Interviewer: The target is a STAS domain-containing protein from Desulfobacterales, with this sequence: MEISVLQEKDTVYFVVGGDIDERGADMLTNQFRELTVKAAVTNLILDFKSVAYIGSSGIGAIILFYKKLAQSGGSISIRNVSKEIYDLLSDLDINKIIRIYSA

The starting nanobody, numbered sequentially along its chain, is: QVQLVESGGGLVQAGGSLRLSCAASGFTVSKASMRWYRQAPGKEREWVAAIYSSRGSTYYADSVKGRFTISRDNAKNTVYLQMNSLKPEDTAVYYCNVLLKVEKYVFEDYWGQGTQVTVSA

Folding the sequences together gives this model.
């Protein structure tokens, strides 16, 4: 799994390239910590165009980001989600706290 | 507690069919996101198929689309993978998986022991 970081004004994009297994979740969490040490993040967007799998560790990381950003008035959303991943996240009620946009 | 037991694997000639079963206990299959994965020797585990609770929607990896069908029998609390037109490339250990919400915002993965599928030329 690879993570590309793009920033436009107050918005940071994590472009995720690969599966979000336990290692992928650790990489995402480390990237998030690095980002928040350097600056206050207002909006985080996760781009899932290349994501075919997410496990419990990946979902746990997303929830952590949601909670941390909410404490500072920021937000998180997920974009370019495949229909399979969209239905998975909807079944887990993630769509009720995080905006999720299909591809 | 939560348990997944795969069965139905075996040796089959190319072009043949097999039906895998995943018997679940400790949770209700119709209310869960059930998935099949496979792992061939020397390769990473790959997703094969999924069936989701709310709509009964089914999804397939491109490599198996049109040949494999995932289904469930809610009365037996069991998920199936019907595999048709099998190829030697389908040779792998097949695993059943469930991703459960165990608390508000707490999730856990559960895996079965796997069942071997071998497709000979």
């Amino acid at each position: 799994m690879e993570i590309s970081v793009l920033q436009e004004k107050d918005t940071v994009y994590f472009v995720v390239g690969g599966d979000i297994d336990e290692r992928g979740a650790d990489m995402l969490t480390n990237q998030f910590r690095e980002l928040t040490v350097k600056a206050a993040v207002t909006n985080l967007i996760l781009d899932f165009k290349s994501v075919a799998y997410i496990g419990s560790s990946g979902i746990g990381a997303i929830i952590l980001f949601y909670k941390k950003l909410a404490q500072s008035g920021g937000s998180i959303s997920i974009r370019n989600v495949s229909k399979e991943i969209y239905d998975l996240l909807s079944d887990l009620d993630i769509n009720k706290i995080i905006r999720i946009y299909s591809a | 507690q939560v348990q997944l037991v795969e069965s139905g694997g075996g040796l089959v000639q190319a072009g043949g069919s097999l039906r895998l079963s995943c018997a679940a206990s400790g949770f209700t299959v119709s209310k869960a996101s059930m998935r099949w994965y496979r792992q061939a020797p020397g390769k990473e585990r790959e997703w094969v198929a999924a069936i989701y609770s709310s709509r009964g929607s089914t999804y397939y990896a491109d490599s198996v689309k049109g040949r494999f069908t995932i289904s469930r029998d809610n009365a037996k609390n069991t998920v199936y993978l019907q595999m048709n037109s099998l190829k030697p490339e389908d040779t792998a250990v097949y695993y059943c998986n469930v991703l459960l919400k165990v608390e508000k915002y707490v999730f856990e993965d559960y895996w079965g022991q796997g069942t071997q599928v071998t497709v000979s030329a």

Designer: All structures and binding outcomes here are computational predictions, and none has been measured.

Interviewer: The first round swaps two binder residues, Y59F+Y105E. What happens?

Designer: It ranks level with the start, which remains the parent, our best design so far. F59 still lies against the target's K83, E84 and D87 but lacks the hydroxyl that bonded to D87. Binder S57 supplies that bond instead. In CDR3, E105 trades contact with target I97 for a salt bridge to K67, so gains and losses may cancel.

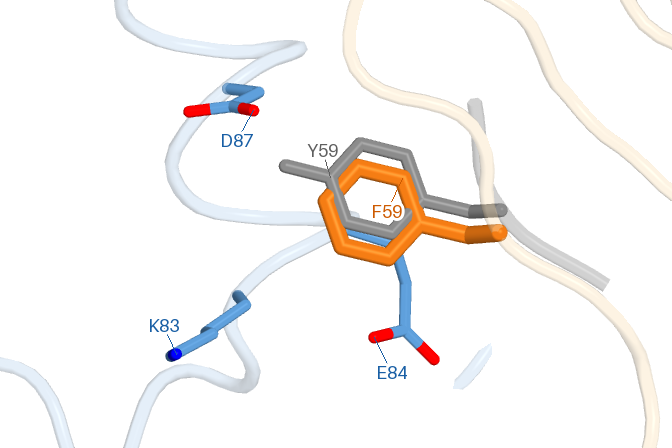
Y59F beside target K83, E84 and D87, with the old side chain gray, the new one orange and target residues blue. These views use one predicted model apiece and draw its polar contacts as dashes; the text counts only contacts that most of the models share.

Interviewer: What about V102I+Y105F?

Designer: The ranking holds steady, and the parent stays. Neither side chain at binder position 102 reliably reaches the target. F105 keeps tyrosine's contacts with target I63 and I97 and adds K67, suggesting the hydroxyl is dispensable in this pose.

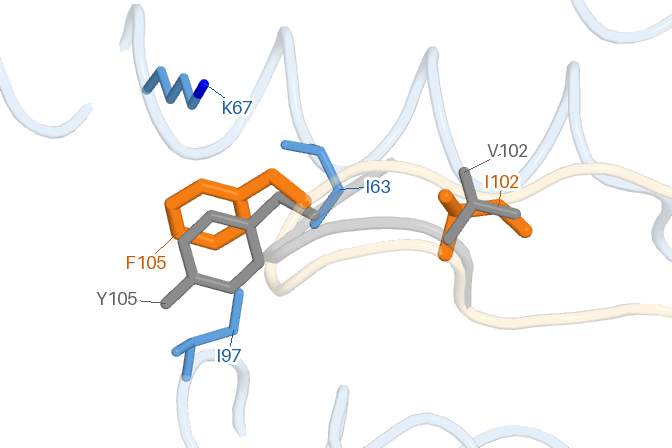
Y105F and V102I, shown with target I63, K67 and I97.

Interviewer: And R55D+F107W?

Designer: Another tie, so neither is kept. The short, acidic D55 loses arginine's salt bridge to target D87. W107 gives up target S56 but reaches I63, and its ring NH can donate a hydrogen bond to the backbone of L92. One swap may offset the other.

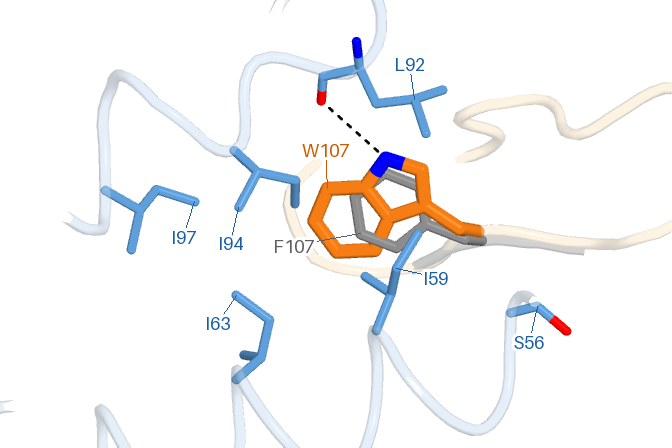
F107W among target S56, I59, I63, L92, I94 and I97.

Interviewer: How does S53P+Y105W fare?

Designer: It ranks about the same, leaving the parent in place. Proline in CDR2 has neither a hydroxyl nor a backbone NH, so it rests against target D91 where serine formed hydrogen bonds. The broader W105 adds target D93 and I94, with no net benefit for the pair.

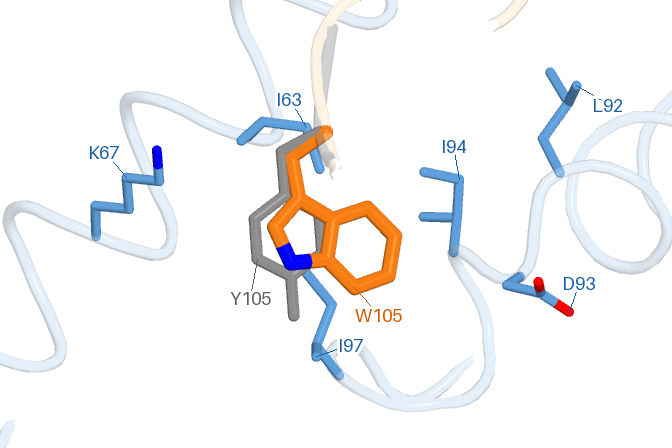
Y105W near target I63, K67, L92, D93, I94 and I97.

Interviewer: Next is S33P+F107Y.

Designer: This ranks higher and becomes the parent. In CDR1, P33 exchanges a hydrogen bond to target D91 for close contact with L88 and D91. Y107 leaves target S56, adds I63 to its hydrophobic neighbors I59, L92 and I94, and bonds to the L92 backbone. Both plausibly suit this largely nonpolar surface, though their contributions can't be separated.

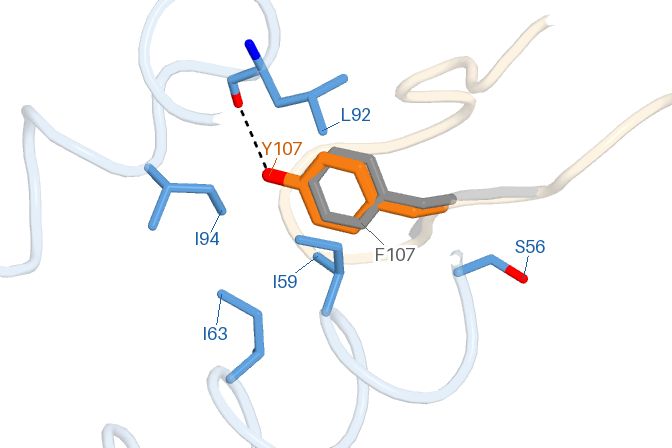
F107Y with target S56, I59, I63, L92 and I94.

Interviewer: What does R35Y+Y59A do to that design?

Designer: It ranks lower and is dropped. Y35 preserves arginine's bond to the backbone of target I54 and leans on Y53. Alanine is too small to replace Y59 along target K83, E84 and D87, and binder Y107 and D109 also lose contacts. That stripped surface may outweigh anything Y35 adds.

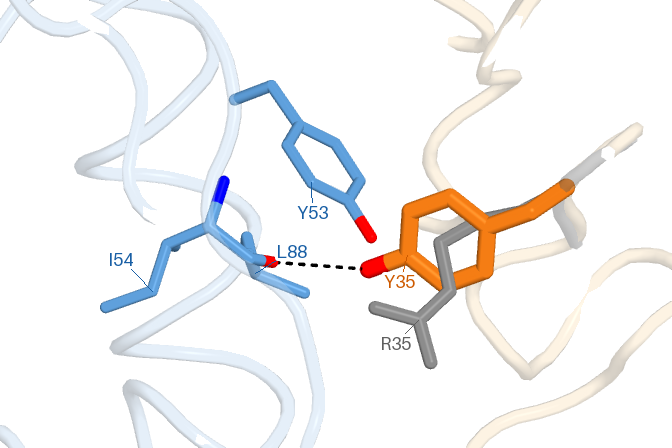
R35Y near target Y53, I54 and L88, with the old binder laid onto the new pose.

Interviewer: Then A50K+K101V?

Designer: The design ranks far lower. K50 forms a salt bridge with target E84, which alanine only grazed, while position 101 is marginal before and after. But binder P33, R35 and Y37 all lose contacts. Perhaps the long lysine crowds the interface and costs more than its charge earns.

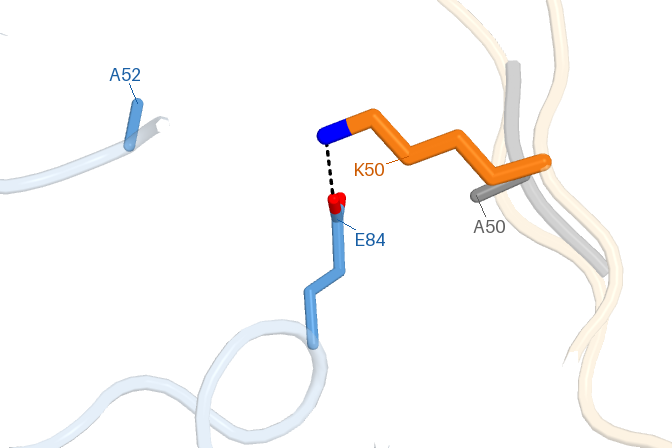
A50K beside target A52 and E84.

Interviewer: Where does Y52W+S53H land?

Designer: Lower than the parent. W52 still touches target D87 and L88, but loses D91 and bonds to the backbone of E84 instead of its side chain. H53 touches target D91 without serine's hydrogen bonds. The bulkier rings may fit these acidic residues less well.

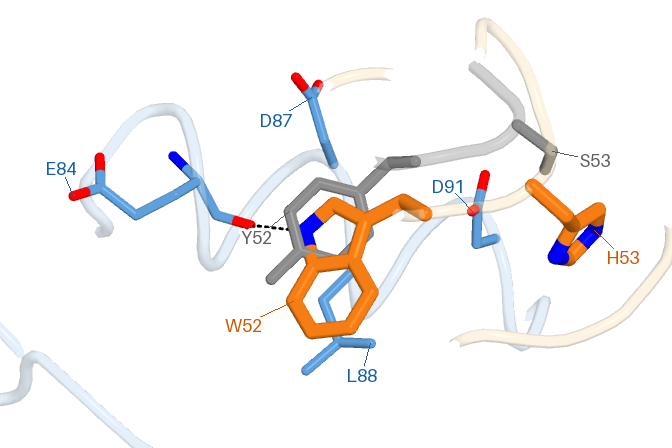
Y52W and S53H facing target E84, D87, L88 and D91.

Interviewer: And Y52W+Y107L?

Designer: That ranks far lower, with no reliable placement of the binder, so new contacts can't be read. It replaces the tyrosines that bonded to target E84 and the L92 backbone. Leucine offers neither a ring nor a side-chain donor, and disturbing both sites may be too much.

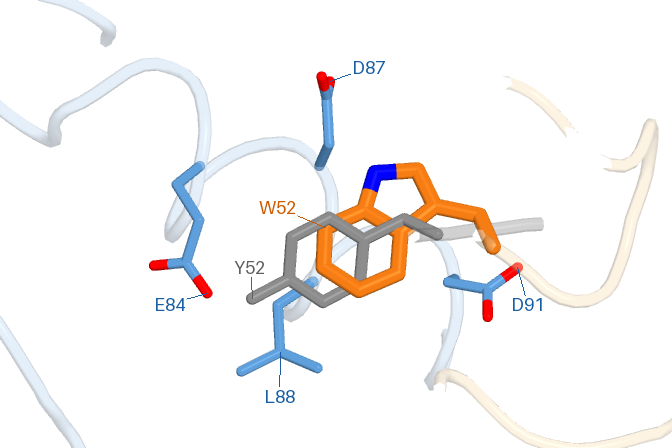
Y52W with target E84, D87, L88 and D91.

Interviewer: What comes of R35W+S53P?

Designer: It ranks far higher, giving a new parent, and the binder shifts on the target. W35 replaces arginine's bond to the I54 backbone with one to target Y53, and lies over G55 and S56, small residues that leave room for a broad ring. P53 gives up its predecessor's hydrogen bonds and nestles against target L88 and D91. In the framework, Y37 now bonds to target E22, and W47 moves from E84 to Y53. S53P was part of an earlier tie, so its value may depend on this setting.

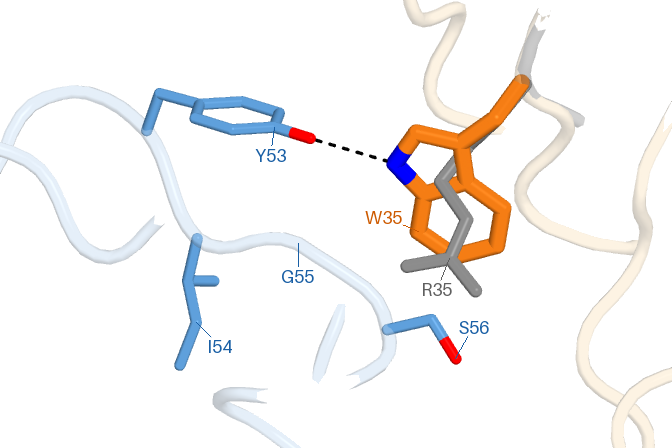
R35W at target Y53, I54, G55 and S56, with the old binder laid onto the new pose.

Interviewer: Suppose serine returns, in P53S+S57D.

Designer: The pair ranks far lower. S53 only brushes target L88 and D91, without recovering its former hydrogen bonds. Binder D57 puts a negative charge against target E84, which serine hardly reached. Looser packing and repulsion could both contribute, despite a new salt bridge from binder R55 to E84.

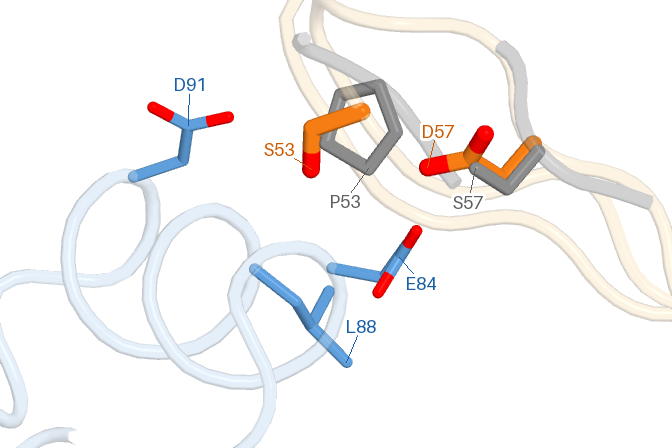
P53S and S57D near target E84, L88 and D91.

Interviewer: How about Y59E+L99V?

Designer: Far lower, and the prediction finds no trustworthy pose. In the parent, binder Y59 rests against target Y53, and binder L99 against target I59. Replacing a ring with a charge while shortening the leucine probably undermines both contacts.

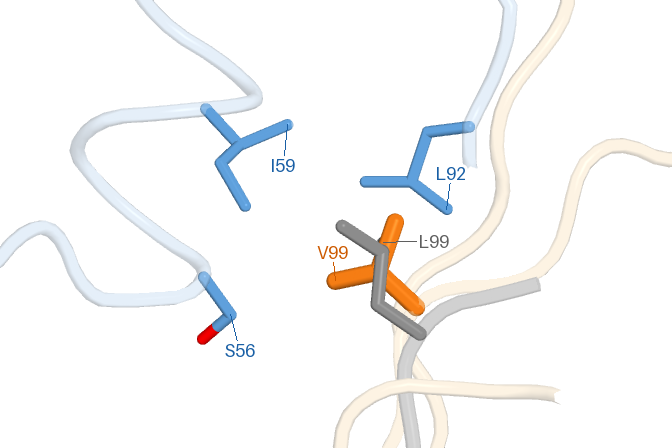
L99V beside target S56, I59 and L92.

Interviewer: What is the result for R55E+Y105F?

Designer: It ranks much lower than the parent. E55 pairs with target K83, but now faces a like charge in D87, arginine's former partner. F105 keeps target I97 and the backbone bond to K67 but loses Y66. Binder S54 also loses its backbone bond to D91. Both swaps appeared alongside ties in similar form earlier, so these positions may be more demanding in the shifted pose.

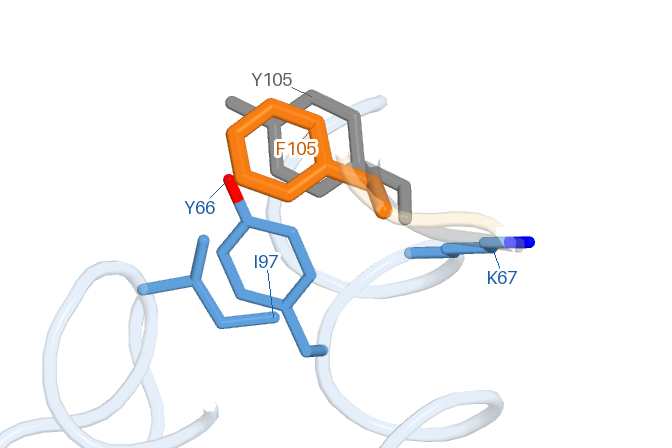
Y105F with target Y66, K67 and I97.

Interviewer: And W35G+L99I?

Designer: This falls far lower too, without a dependable binding arrangement. Glycine removes the whole ring that met target Y53, G55 and S56, presumably leaving a gap. Isoleucine branches closer to the backbone than leucine and may meet target I59 differently.

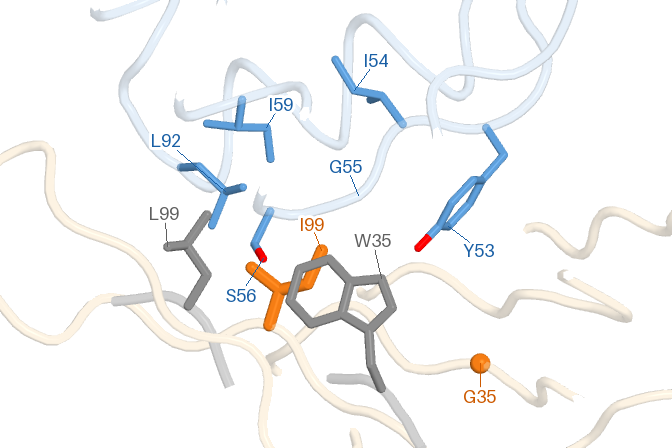
L99I and W35G near target Y53, I54, G55, S56, I59 and L92.

Interviewer: What happens with S54L+Y59R?

Designer: It ranks far lower, and where the binder sits is uncertain. Leucine cannot reproduce the S54 hydroxyl's bond to target D91, and arginine replaces the ring against target Y53. Either loss could be responsible.

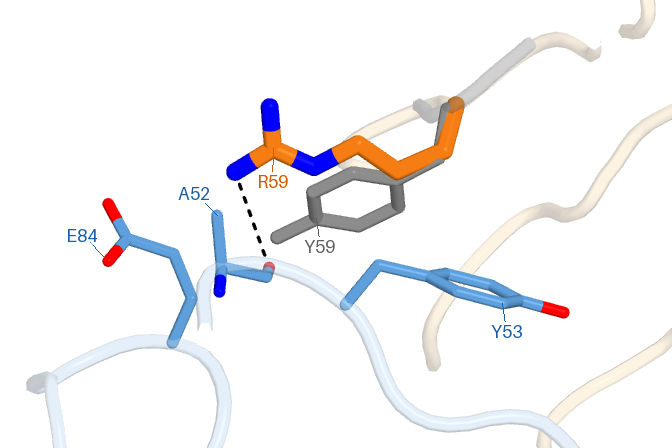
Y59R beside target A52, Y53 and E84.

Interviewer: How does S54T+L99H compare?

Designer: It also ranks far lower. T54 retains the bonds to target D91 and adds contact with D87. H99 still touches target I59 and bonds to S56. Binder P53 loses target L88 and binder D109 loses S56, but the contacts don't clearly explain so large a drop.

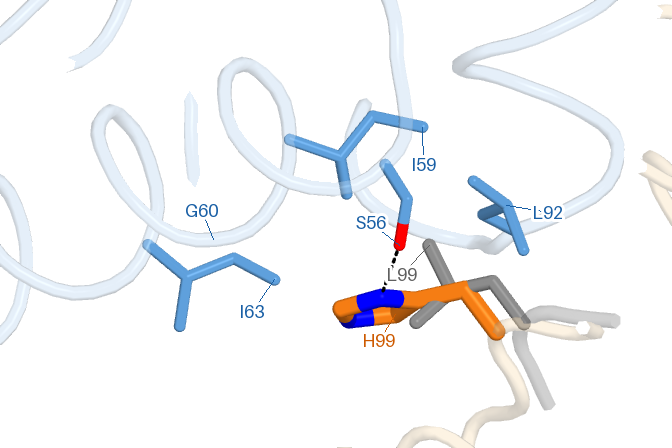
L99H among target S56, I59, G60, I63 and L92.

Interviewer: Next comes P53G+Y105R.

Designer: The parent ranks far higher than this variant. Glycine loses target L88, scarcely reaches D91 and probably loosens CDR2. R105 keeps target I97 but loses Y66 and the backbone bond to K67, whose positive charge may also disfavor arginine.

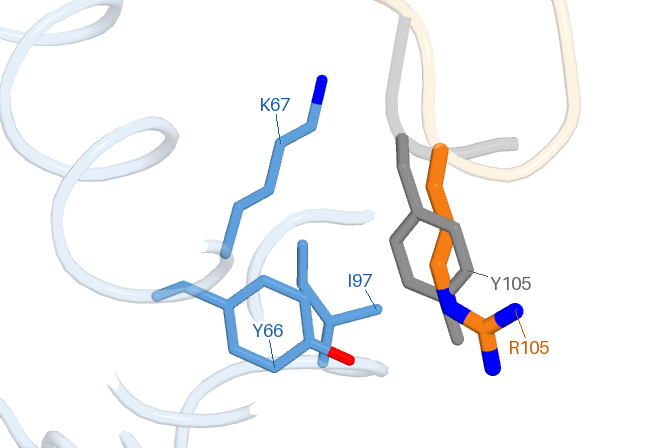
Y105R near target Y66, K67 and I97.

Interviewer: What about going back with W35R+Y107F?

Designer: That ranks far lower, and the pose moves again. R35 touches target Y53 but leaves G55 and S56, while binder Y37 loses E22. F107 trades target I63 for I59 and has no hydroxyl for the L92 backbone. Both prolines remain, so they evidently cannot sustain the parent's ranking alone.

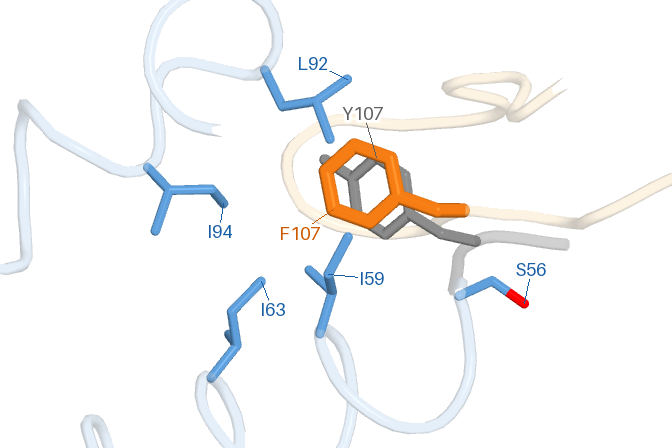
Y107F with target S56, I59, I63, L92 and I94, the old binder laid onto the new pose.

Interviewer: And N97I+Y105E?

Designer: It ranks higher, and both swaps are carried forward. Binder N97 only skimmed target S56, and the isoleucine makes no lasting contact, so any benefit would be indirect. E105 keeps the contacts with target Y66 and I97 and the backbone bond to K67, and adds a hydrogen bond to Y66. That bond may help, although binder D109 loses one to S56. Y105E was part of a tie in the original pose, so the credit could lie with the new pose, N97I or both.

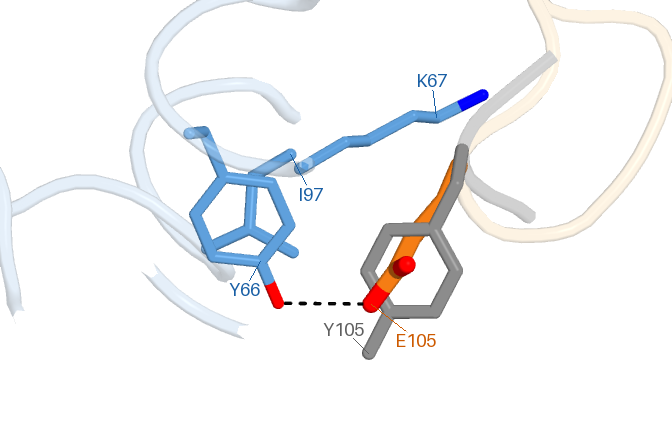
Y105E beside target Y66, K67 and I97.

Interviewer: Which design is best overall?

Designer: That one, S33P+R35W+S53P+N97I+Y105E+F107Y. It ranks far higher than the start, with a confidently predicted interface. Its sequence is: QVQLVESGGGLVQAGGSLRLSCAASGFTVSKAPMWWYRQAPGKEREWVAAIYPSRGSTYYADSVKGRFTISRDNAKNTVYLQMNSLKPEDTAVYYCIVLLKVEKEVYEDYWGQGTQVTVSA

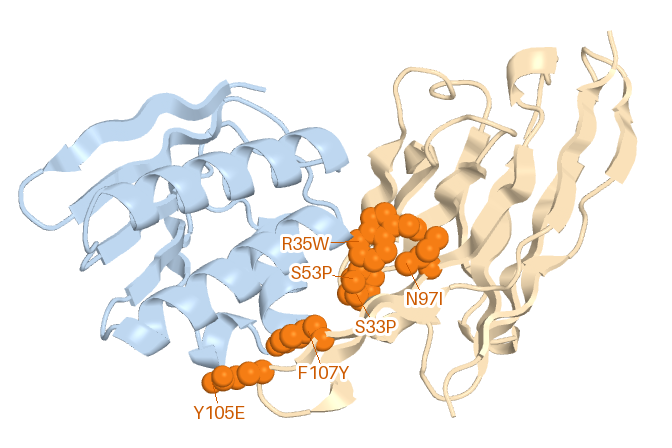
The final complex, with the target pale blue, the binder pale orange and side chains that differ from the start as orange spheres.

Interviewer: So what does this target want from a binder?

Designer: The predictions favor aromatic side chains around the target's Y53 loop: binder W35 over G55 and S56, with W47, Y52 and Y59 against Y53 and Y37 bonding to E22. Along the target helix carrying L88, they favor compact prolines at 33 and 53, a small hydroxyl-bearing S54 for D91 and a positive R55 for D87.

In CDR3, they favor L99 against target I59, and Y107 covering I63, L92 and I94 while bonding to the L92 backbone. At the edge, binder K101 pairs with D93, and E105 accepts a hydrogen bond from Y66.

They disfavor designs that shrink 35 or 53 in this pose, replace L99, crowd positions 50 or 52, or put acids near target E84 and D87. Because the swaps come in pairs, each preference is an inference, and a new salt bridge or hydrogen bond does not guarantee a higher rank.